# Reading Edits to a Helical Minibinder, One Variant at a Time

The target is the nuclear-export cofactor Arc1-like N-terminal domain-containing protein from Solanaceae.

Target sequence: MASADQKQNIVSALSKHLSTLSLDPNSDKDIKSLCTEILNSSQKDNELVKWVEFASNFPVDSGASFKALSKLNEDLSKKSVILGNGLKISAADIVVFASVYSSVISLSNSDRNKLPHLLRWMDYIQVC

Starting binder sequence: MDEEFVRIFRLFIILFVLVEDEEALEELQEEALKFFRENPGNGGEYEEQFRIVFRLIRRRRRRQ

Backbone model:
């Protein structure tokens, strides 16, 4: 279980390494709020920000996660990567991959077989 | 599955993508490995997932 102590350790590490971004290590803000502050202060691309929000909000509930995976599977039907139309992976591919991985490996073979575009994409990201 | 743990794991990965300083990236990697070691109930699976994702982060940076 992620405890208050584990959360504090993560915040502490962030504060140590991101002090140039003026993070407050004593903030009551949750980790998601801190990521949002980092995103906003770093002037990251708006498309990346949208996919980071998707990844951070990806549902843990199995029914809701399967719906989100199915939508992502359809989005990937004609694409090799999350951003753009080419073959070059970006930070968006990595954050989305990380957010969905545990949900995908927990699926039954039957449900996993309903997501062929997603599985192709996950294989590509791991080998390219 | 511990919902809070999953969310913190995902946020760790998001931070790895956002942090551009190489020294900071290495220190966050060590904190993540410590985090997984301190949570042995899920240690094998989350540690494997982390290693996969971290390899992708490093490979992409090398190609940049």
């Amino acid at each position: 279980m992620a405890s208050a102590d584990q959360k504090q350790n993560i915040v502490s590490a962030l504060s140590k390494h991101l002090s140039t971004l003026s993070l407050d290590p004593n903030s009551d803000k949750d980790i998601k709020s801190l990521c949002t502050e980092i995103l906003n202060s770093s002037q990251k691309d708006n498309e990346l920000v949208k996919w980071v929000e998707f990844a951070s909000n990806f549902p843990v509930d199995s029914g809701a996660s399967f719906k989100a995976l199915s939508k992502l599977n359809e989005d990937l039907s004609k694409k090799s990567v999350i951003l753009g139309n080419g073959l070059k992976i970006s930070a968006a591919d990595i954050v989305v991959f990380a957010s969905v991985y545990s949900s995908v490996i927990s699926l039954s073979n039957s449900d996993r077989n309903k997501l062929p575009h997603l599985l192709r994409w996950m294989d590509y990201i791991q080998v390219c | 599955m511990d919902e809070e743990f999953v969310r913190i794991f995902r946020l760790f990965i998001i931070l790895f993508v956002l942090v551009e300083d190489e020294e900071a990236l290495e220190e966050l990697q060590e904190e993540a490995l410590k985090f997984f070691r301190e949570n042995p109930g899920n240690g094998g699976e989350y540690e494997e997932q982390f290693r996969i994702v971290f390899r992708l982060i490093r490979r992409r940076r090398r190609r940049q």

Every structure below, and every gain, loss or tie, was computed rather than measured.

## 1. I8Y/R10L/R59V

The starting design was the first incumbent, the design each variant had to beat. Two edits fell in binder helix 1. Ile8 rested against target Ala2, while Arg10 lay against target Phe58 and hydrogen-bonded to its backbone. The third was in helix 3, where Arg59 hydrogen-bonded to the backbone of target Ile125, Gln126 and Cys128.

Predicted affinity decreased, and the incumbent stayed. Tyr8 reached more of the target, adding Lys7, Ile10 and Ile31. Leu10 moved onto Ala55 and Ser56, and Val59 kept only a faint contact with Cys128. A likely reason is that leucine and valine side chains cannot hydrogen-bond, so both arginines' polar contacts were lost. The three edits were not separated.

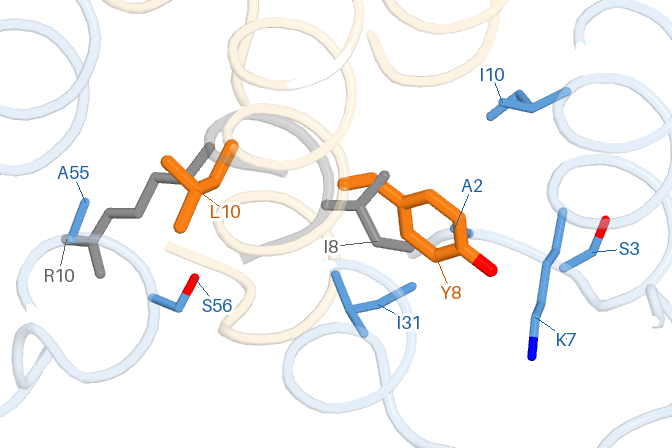
Close-up of I8Y and R10L, with the old side chains in gray, the new ones in orange and target residues including Ala2, Lys7, Ile10, Ala55 and Ser56 in blue. Throughout, dashed lines are the polar contacts of just the one model drawn; a bond that most other predictions lack is treated as absent in the text.

## 2. R60N

Arg60, in binder helix 3, lay along target Ser90, Ala91 and Ile94. The edit replaced a long, charged side chain with a short, neutral one.

The calculation rated the variant about equal to the incumbent, which was kept. Asn60 touched only Ile94. Elsewhere, binder Gln49 lost its hydrogen bond to the backbone of Ala98, while binder Glu38 gained one to Gln6. Arginine's extra reach and charge seemingly added little here, perhaps because none of its target neighbors is acidic.

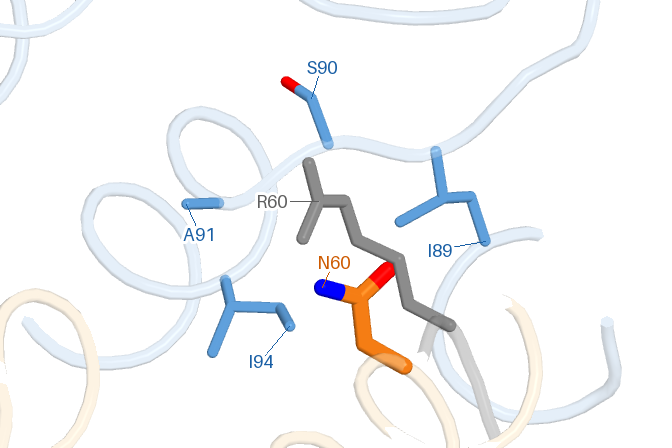
Close-up of R60N beside target Ile89, Ser90, Ala91 and Ile94.

## 3. E3P/L15I/E38D

Glu3, near the start of binder helix 1, touched target Val60. Leu15, farther along that helix, sat against target Cys35. Glu38, in helix 2, had no lasting contact with the target.

By the score, the variant was neither superior nor inferior to the incumbent, which remained in place. Pro3 lost the Val60 contact, Ile15 met Leu14 and Ile38 instead of Cys35, and Asp38 came only marginally near Gln6. Leucine and isoleucine are similar in size and equally greasy, which may be why the swap at position 15 was tolerated within this group.

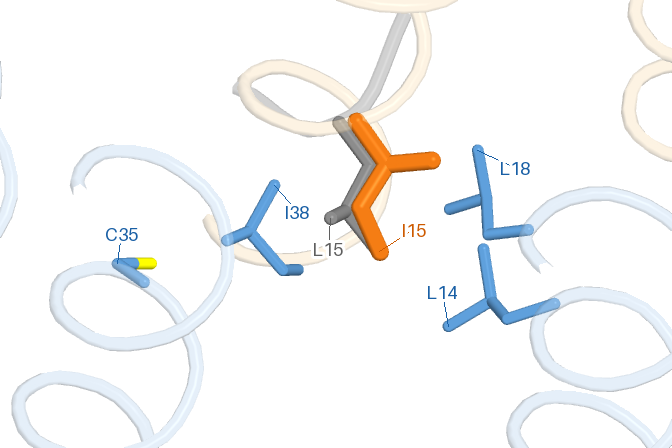
Close-up of L15I, with target Leu14, Leu18, Cys35 and Ile38.

## 4. F5K

Phe5, early in binder helix 1, made no lasting contact with the target in the incumbent. The edit exchanged its aromatic ring for a flexible, positively charged chain.

Predicted affinity was essentially unchanged, and the edit was not carried forward. Lys5 also found no stable partner. Gln49, far away in sequence, lost its hydrogen bond to the backbone of target Ala98, with no clear penalty. A side chain that does not engage the target can often change character at little cost, and that probably applied here.

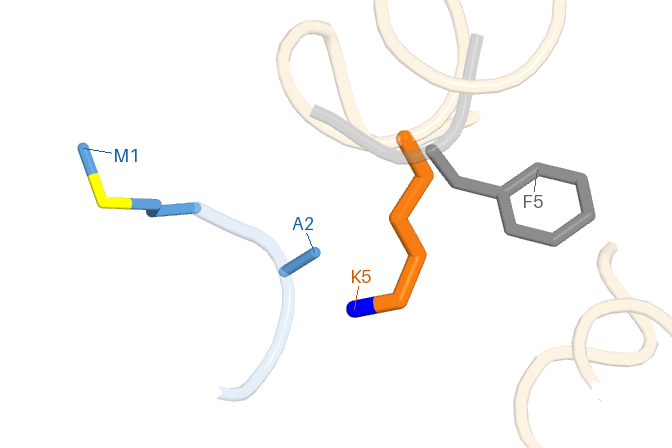
Close-up of F5K near target Met1 and Ala2.

## 5. E4Q/R10L/Q64S

Glu4, in helix 1, only grazed target Ala2. Arg10 again held target Phe58 through side-chain contact and a backbone hydrogen bond. Gln64, at the binder's C-terminal end, did not engage the target.

The combination was disfavored by the calculation, leaving the incumbent unchanged. Gln4 actually gained contact, touching Met1 and Ala2 and hydrogen-bonding to the backbone of Met1. Leu10 turned to Ala55 and Ser99, and Ser64 stayed free of the target. The lost polar contact at position 10 is a plausible cause, although the trial did not isolate it.

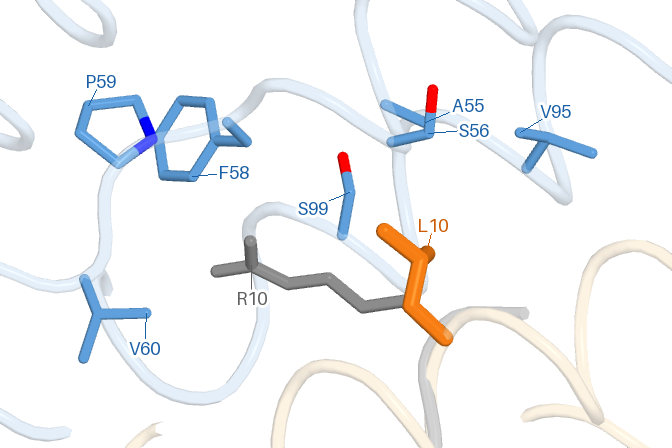
Close-up of R10L, with target Ala55, Ser56, Phe58, Pro59, Val60, Val95 and Ser99.

## 6. Q49L

Gln49, in binder helix 3, leaned on target Tyr101 and hydrogen-bonded to the backbone of Ala98. The edit kept a similar length but removed the polar amide.

The variant was far superior to the incumbent by the score and became the new incumbent. Leu49 contacted Phe97, Ala98 and Tyr101. Binder Glu45 also gained a hydrogen bond to Ser102, while Arg60 lost touch with Ile94. The probable reason is that a greasy side chain suits this largely nonpolar patch better than an amide does. As this was a single edit, the predicted gain belongs to it.

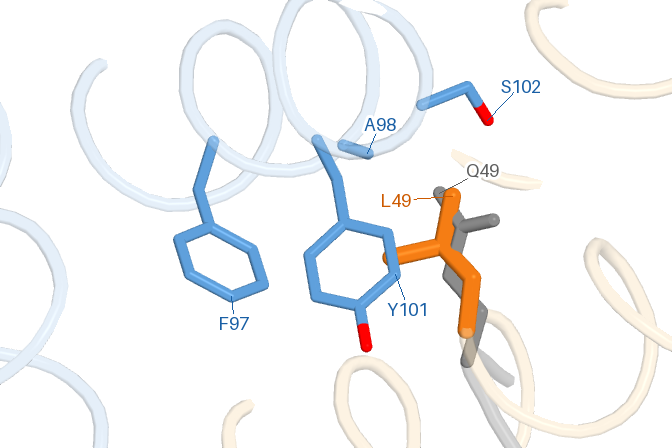
Close-up of Q49L against target Phe97, Ala98, Tyr101 and Ser102.

## 7. L49P

This edit changed the newly adopted Leu49, which touched target Phe97, Ala98 and Tyr101. Proline is also nonpolar, but it is more compact and fits poorly inside a helix.

Predicted affinity decreased, so Leu49 stayed. Pro49 retained only Tyr101. Nearby, Glu45 lost its contacts with Ser102 and Ile105, and Val53 exchanged Phe97 for Ile94. Proline lacks the backbone hydrogen that helices use for bonding, so a local disturbance of helix 3 may have added to the loss of side-chain contact.

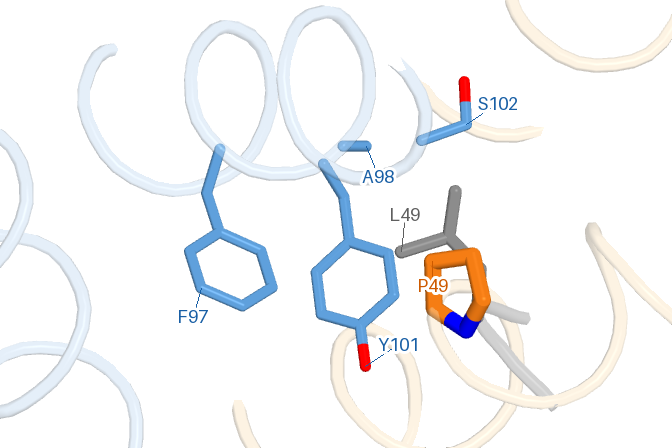
Close-up of L49P, with target Phe97, Ala98, Tyr101 and Ser102.

## 8. L56V/I57A/R60Y

All three edits lay in binder helix 3. Leu56 touched target Ile94, Phe97, Ile125 and Gln126; Ile57 touched Ile94; and Arg60 now rested on Ile89 and Ser90.

The calculation disfavored the variant, and the incumbent held. Val56 and Ala57 kept only weak contacts, while Tyr60 spread over Ile89, Ser90, Ala91 and Ile94. Two of the side chains had been shortened, so lost hydrophobic contact is a reasonable explanation. The effect of Tyr60 could not be told apart from theirs.

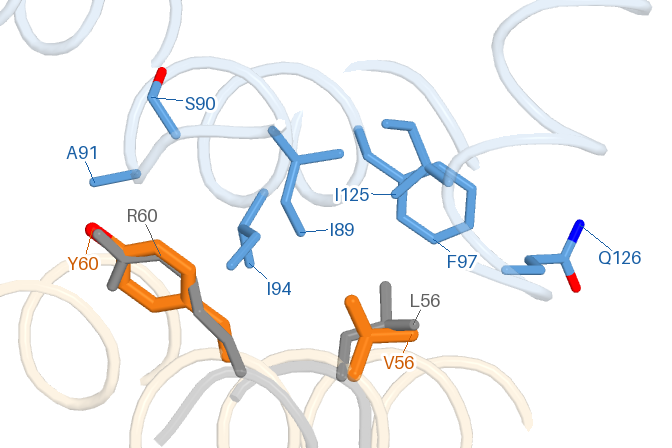
Close-up of L56V and R60Y, with target Ile89, Ser90, Ala91, Ile94, Phe97, Ile125 and Gln126.

## 9. V19L

Val19, near the end of binder helix 1, made only slight contact with target Leu14. The edit lengthened a nonpolar side chain.

The score placed the variant level with the incumbent, which was retained. Leu19 reached Ile38, and the whole binder settled in a somewhat different pose. Phe12 gained Leu14 and Ile31, and Leu11 gained Asp28, but Glu4, Ile13 and Leu18 each lost a contact. The new hydrophobic contacts may simply have been offset by those losses.

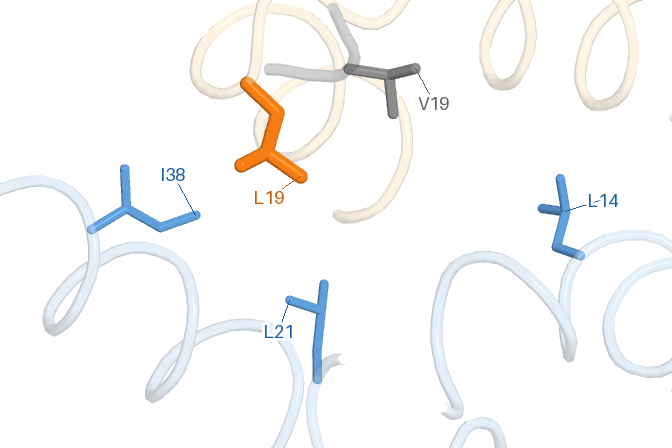
Close-up of V19L, with target Leu14, Leu21 and Ile38.

## 10. R10L/F12L/R63A

Arg10 touched target Phe58 and hydrogen-bonded to the backbone of Ser56 and Phe58. Phe12, also in helix 1, lay on target Ile10. Arg63, near the end of helix 3, hydrogen-bonded to the backbone of Cys128.

Predicted affinity decreased, and none of the edits was kept. Leu10 touched Ala55, Leu12 still met Ile10, and Ala63 had no lasting contact. Two arginines had lost their hydrogen bonds, which probably contributed, but the share owed to each edit is unknown.

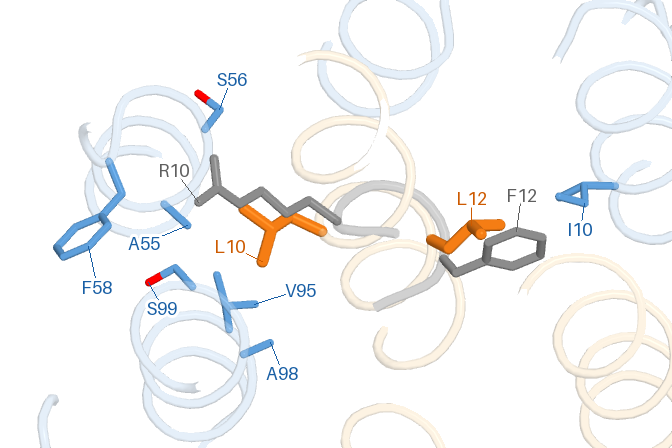
Close-up of R10L and F12L, with target residues including Ile10, Ala55, Ser56 and Phe58.

## 11. G43R

Gly43, in binder helix 3, had no stable contact with the target. The edit added a long, positively charged side chain where there had been none.

The calculation neither favored nor disfavored the change, and the incumbent continued. Arg43 made no lasting target contact either. The position apparently lies far enough from the target for the added bulk and charge to matter little.

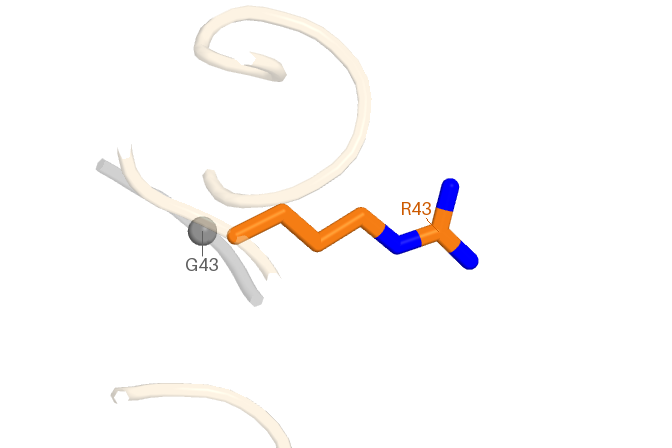
Close-up of G43R, with no target residue close enough to be drawn.

## 12. V19L/L28T/V53I

V19L returned with two companions. Val19 still only grazed target Leu14. Leu28, in binder helix 2, had weak contact with Ile10 and Ala13, and Val53, in helix 3, sat on Phe97 and Ala98.

The variant was favored by the calculation, a plain improvement, and became the incumbent. Leu19 met Ile38, Thr28 met Leu14, and Ile53 kept Ala98 but lost Phe97. The pose shifted, and Glu4 formed a salt bridge with Lys7. That pairing of opposite charges may have helped. V19L alone had made no clear difference, so the gain seems to involve L28T, V53I or the combination.

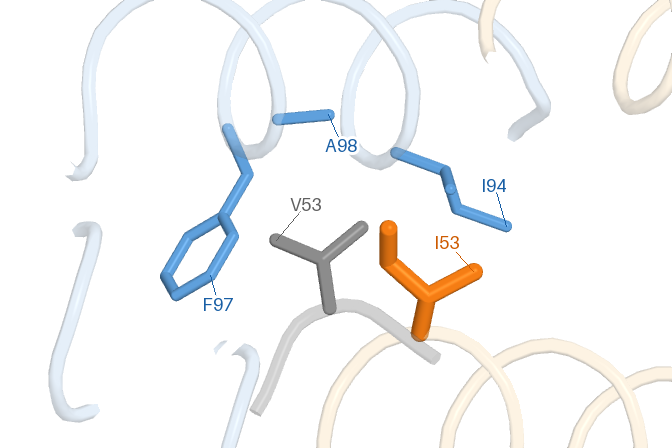
Close-up of V53I, with target Ile94, Phe97 and Ala98.

## 13. F12A

In the new incumbent, Phe12 of binder helix 1 touched target Val11, Leu14 and Ile31. The edit cut its aromatic ring back to a methyl group.

The variant was far inferior by the score, and Phe12 was retained. Ala12 kept only Leu14, while Thr28 and Glu31 in helix 2 both lost their contacts with that same residue. The likely reason is the loss of a large hydrophobic surface that alanine cannot replace.

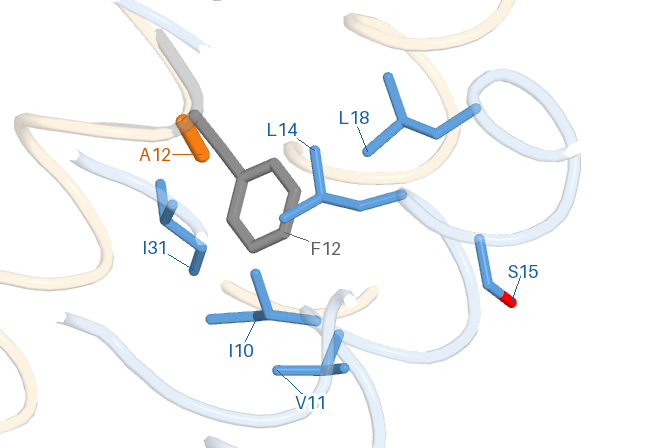
Close-up of F12A, with target Ile10, Val11, Leu14, Ser15, Leu18 and Ile31.

## 14. K34R

Lys34, in binder helix 2, had no stable target contact. Arginine preserved the positive charge with a bulkier end group.

Predicted affinity decreased, and the incumbent stayed. Arg34 did not engage the target either. Contacts changed elsewhere: Phe5 and Ile8 lost Lys7, while Ile13 gained Ala98 and Ile14 gained Cys35. These mixed changes do not explain the result.

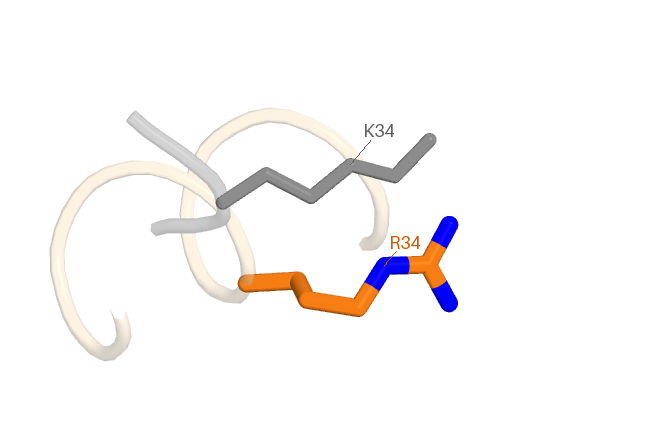
Close-up of K34R, with the old binder laid onto the new pose and no target residue close enough to be drawn.

## 15. E3H/E4P/E45Q

Glu3 touched target Val60. Its neighbor Glu4 formed the salt bridge with Lys7, and Glu45, in helix 3, lay against Ile105.

The calculation strongly disfavored this set, and it was dropped. His3 and Gln45 kept their old neighbors, but Pro4 had no lasting contact, and Phe5 lost Gln6 and Ile10. Losing the negative charge opposite Lys7 is a plausible cause, though the edits were tested only together.

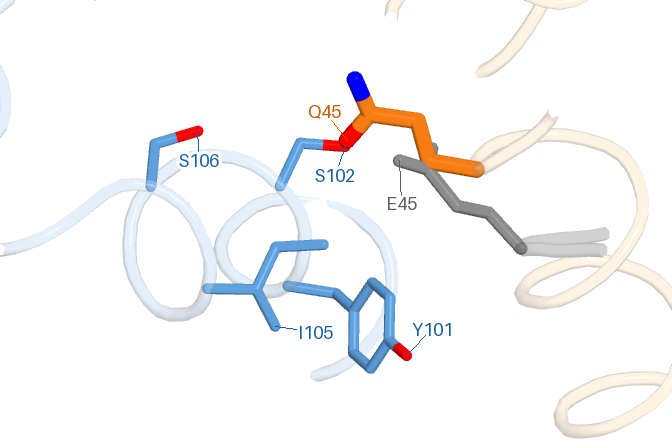
Close-up of E45Q, with target Tyr101, Ser102, Ile105 and Ser106.

## 16. E4R/F16Y/A24H

Glu4 again paired with target Lys7. Phe16, in helix 1, touched Leu14 and His17, and Ala24, in helix 2, also touched His17.

Predicted affinity fell sharply, so the incumbent remained. Neither Arg4 nor Tyr16 kept a stable target contact, while His24 still met His17. Arginine and Lys7 are both positively charged, so repulsion may have replaced attraction. The change at Phe16 could also have contributed.

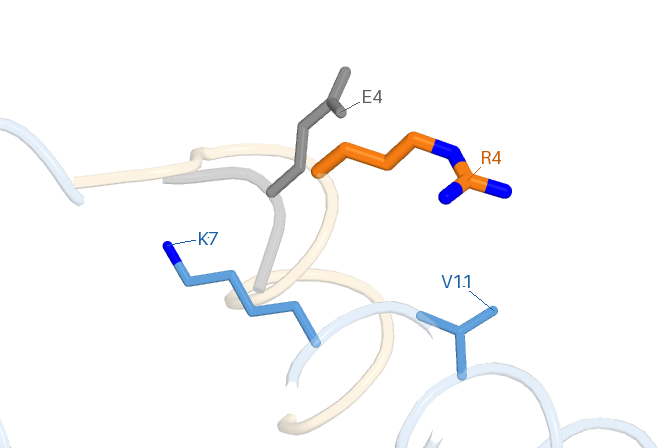
Close-up of E4R, with target Lys7 and Val11.

## 17. R60Y

Tyrosine was tried at position 60 again, this time alone. Arg60 rested on target Ile89 and Ser90.

By the score, the variant was far inferior, and Arg60 stayed. Tyr60 touched Ser90 and Ile94, but Glu4 lost its contacts with Lys7, including the salt bridge, and Phe16 lost His17. Since neutral asparagine had been tolerated in the starting design, missing charge alone is an unlikely cause; the bulky, rigid ring may fit poorly.

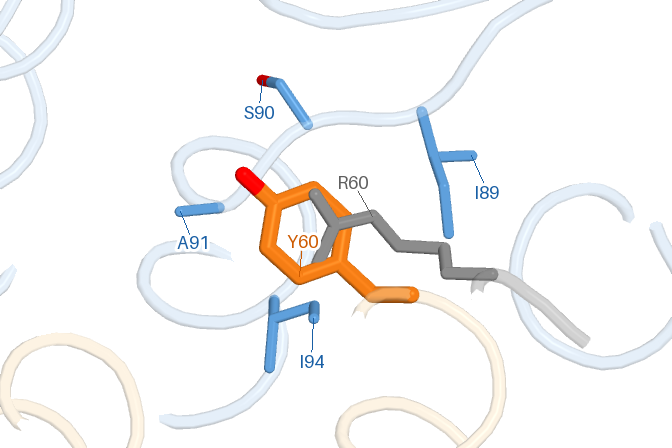
Close-up of R60Y, with target Ile89, Ser90, Ala91 and Ile94.

## 18. I53Y

Ile53, in binder helix 3, sat against target Ala98. The edit put a much larger aromatic side chain, with a polar hydroxyl, in its place.

The variant was strongly disfavored by the calculation, and Ile53 was kept. The model did not settle on a reliable placement, so the contacts of Tyr53 cannot be interpreted. Too much bulk beside Ala98 is a reasonable guess.

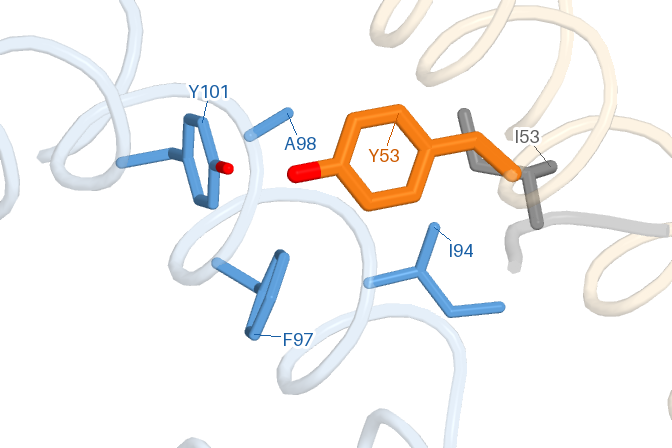
Close-up of I53Y, with target Ile94, Phe97, Ala98 and Tyr101.

## The final design

The overall best was the incumbent adopted with V19L/L28T/V53I, which also carried Q49L. Its predicted affinity was far better than that of the starting design.

Final binder sequence: MDEEFVRIFRLFIILFVLLEDEEALEETQEEALKFFRENPGNGGEYEELFRIIFRLIRRRRRRQ

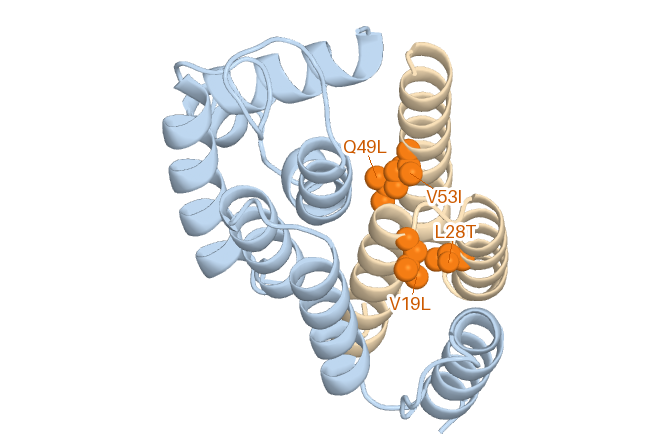
The whole final complex, with the target in pale blue, the binder in pale orange and the side chains that differ from the start as orange spheres.

## What this target wants from a binder

The predictions favor a nonpolar face on binder helix 3. Leucine at position 49, against target Phe97, Ala98 and Tyr101, is the clearest lesson: glutamine and proline both scored worse. Position 53 accepts isoleucine but not tyrosine. At position 60, arginine and asparagine were both tolerated, whereas tyrosine is best avoided.

On helix 1, position 12 wants a large hydrophobic side chain, and phenylalanine is the safest choice. Arginine at position 10 also looks worth keeping, because every set containing R10L scored worse, though that edit was never tested alone. The same caution applies to glutamate at position 4, opposite target Lys7, and to the hydrogen-bonding arginines at positions 59 and 63.

Positions without target contact are not automatically free. G43R was neutral, yet K34R scored worse. F5K was neutral only in the starting design, before Phe5 gained target contacts, so that tolerance may not carry over.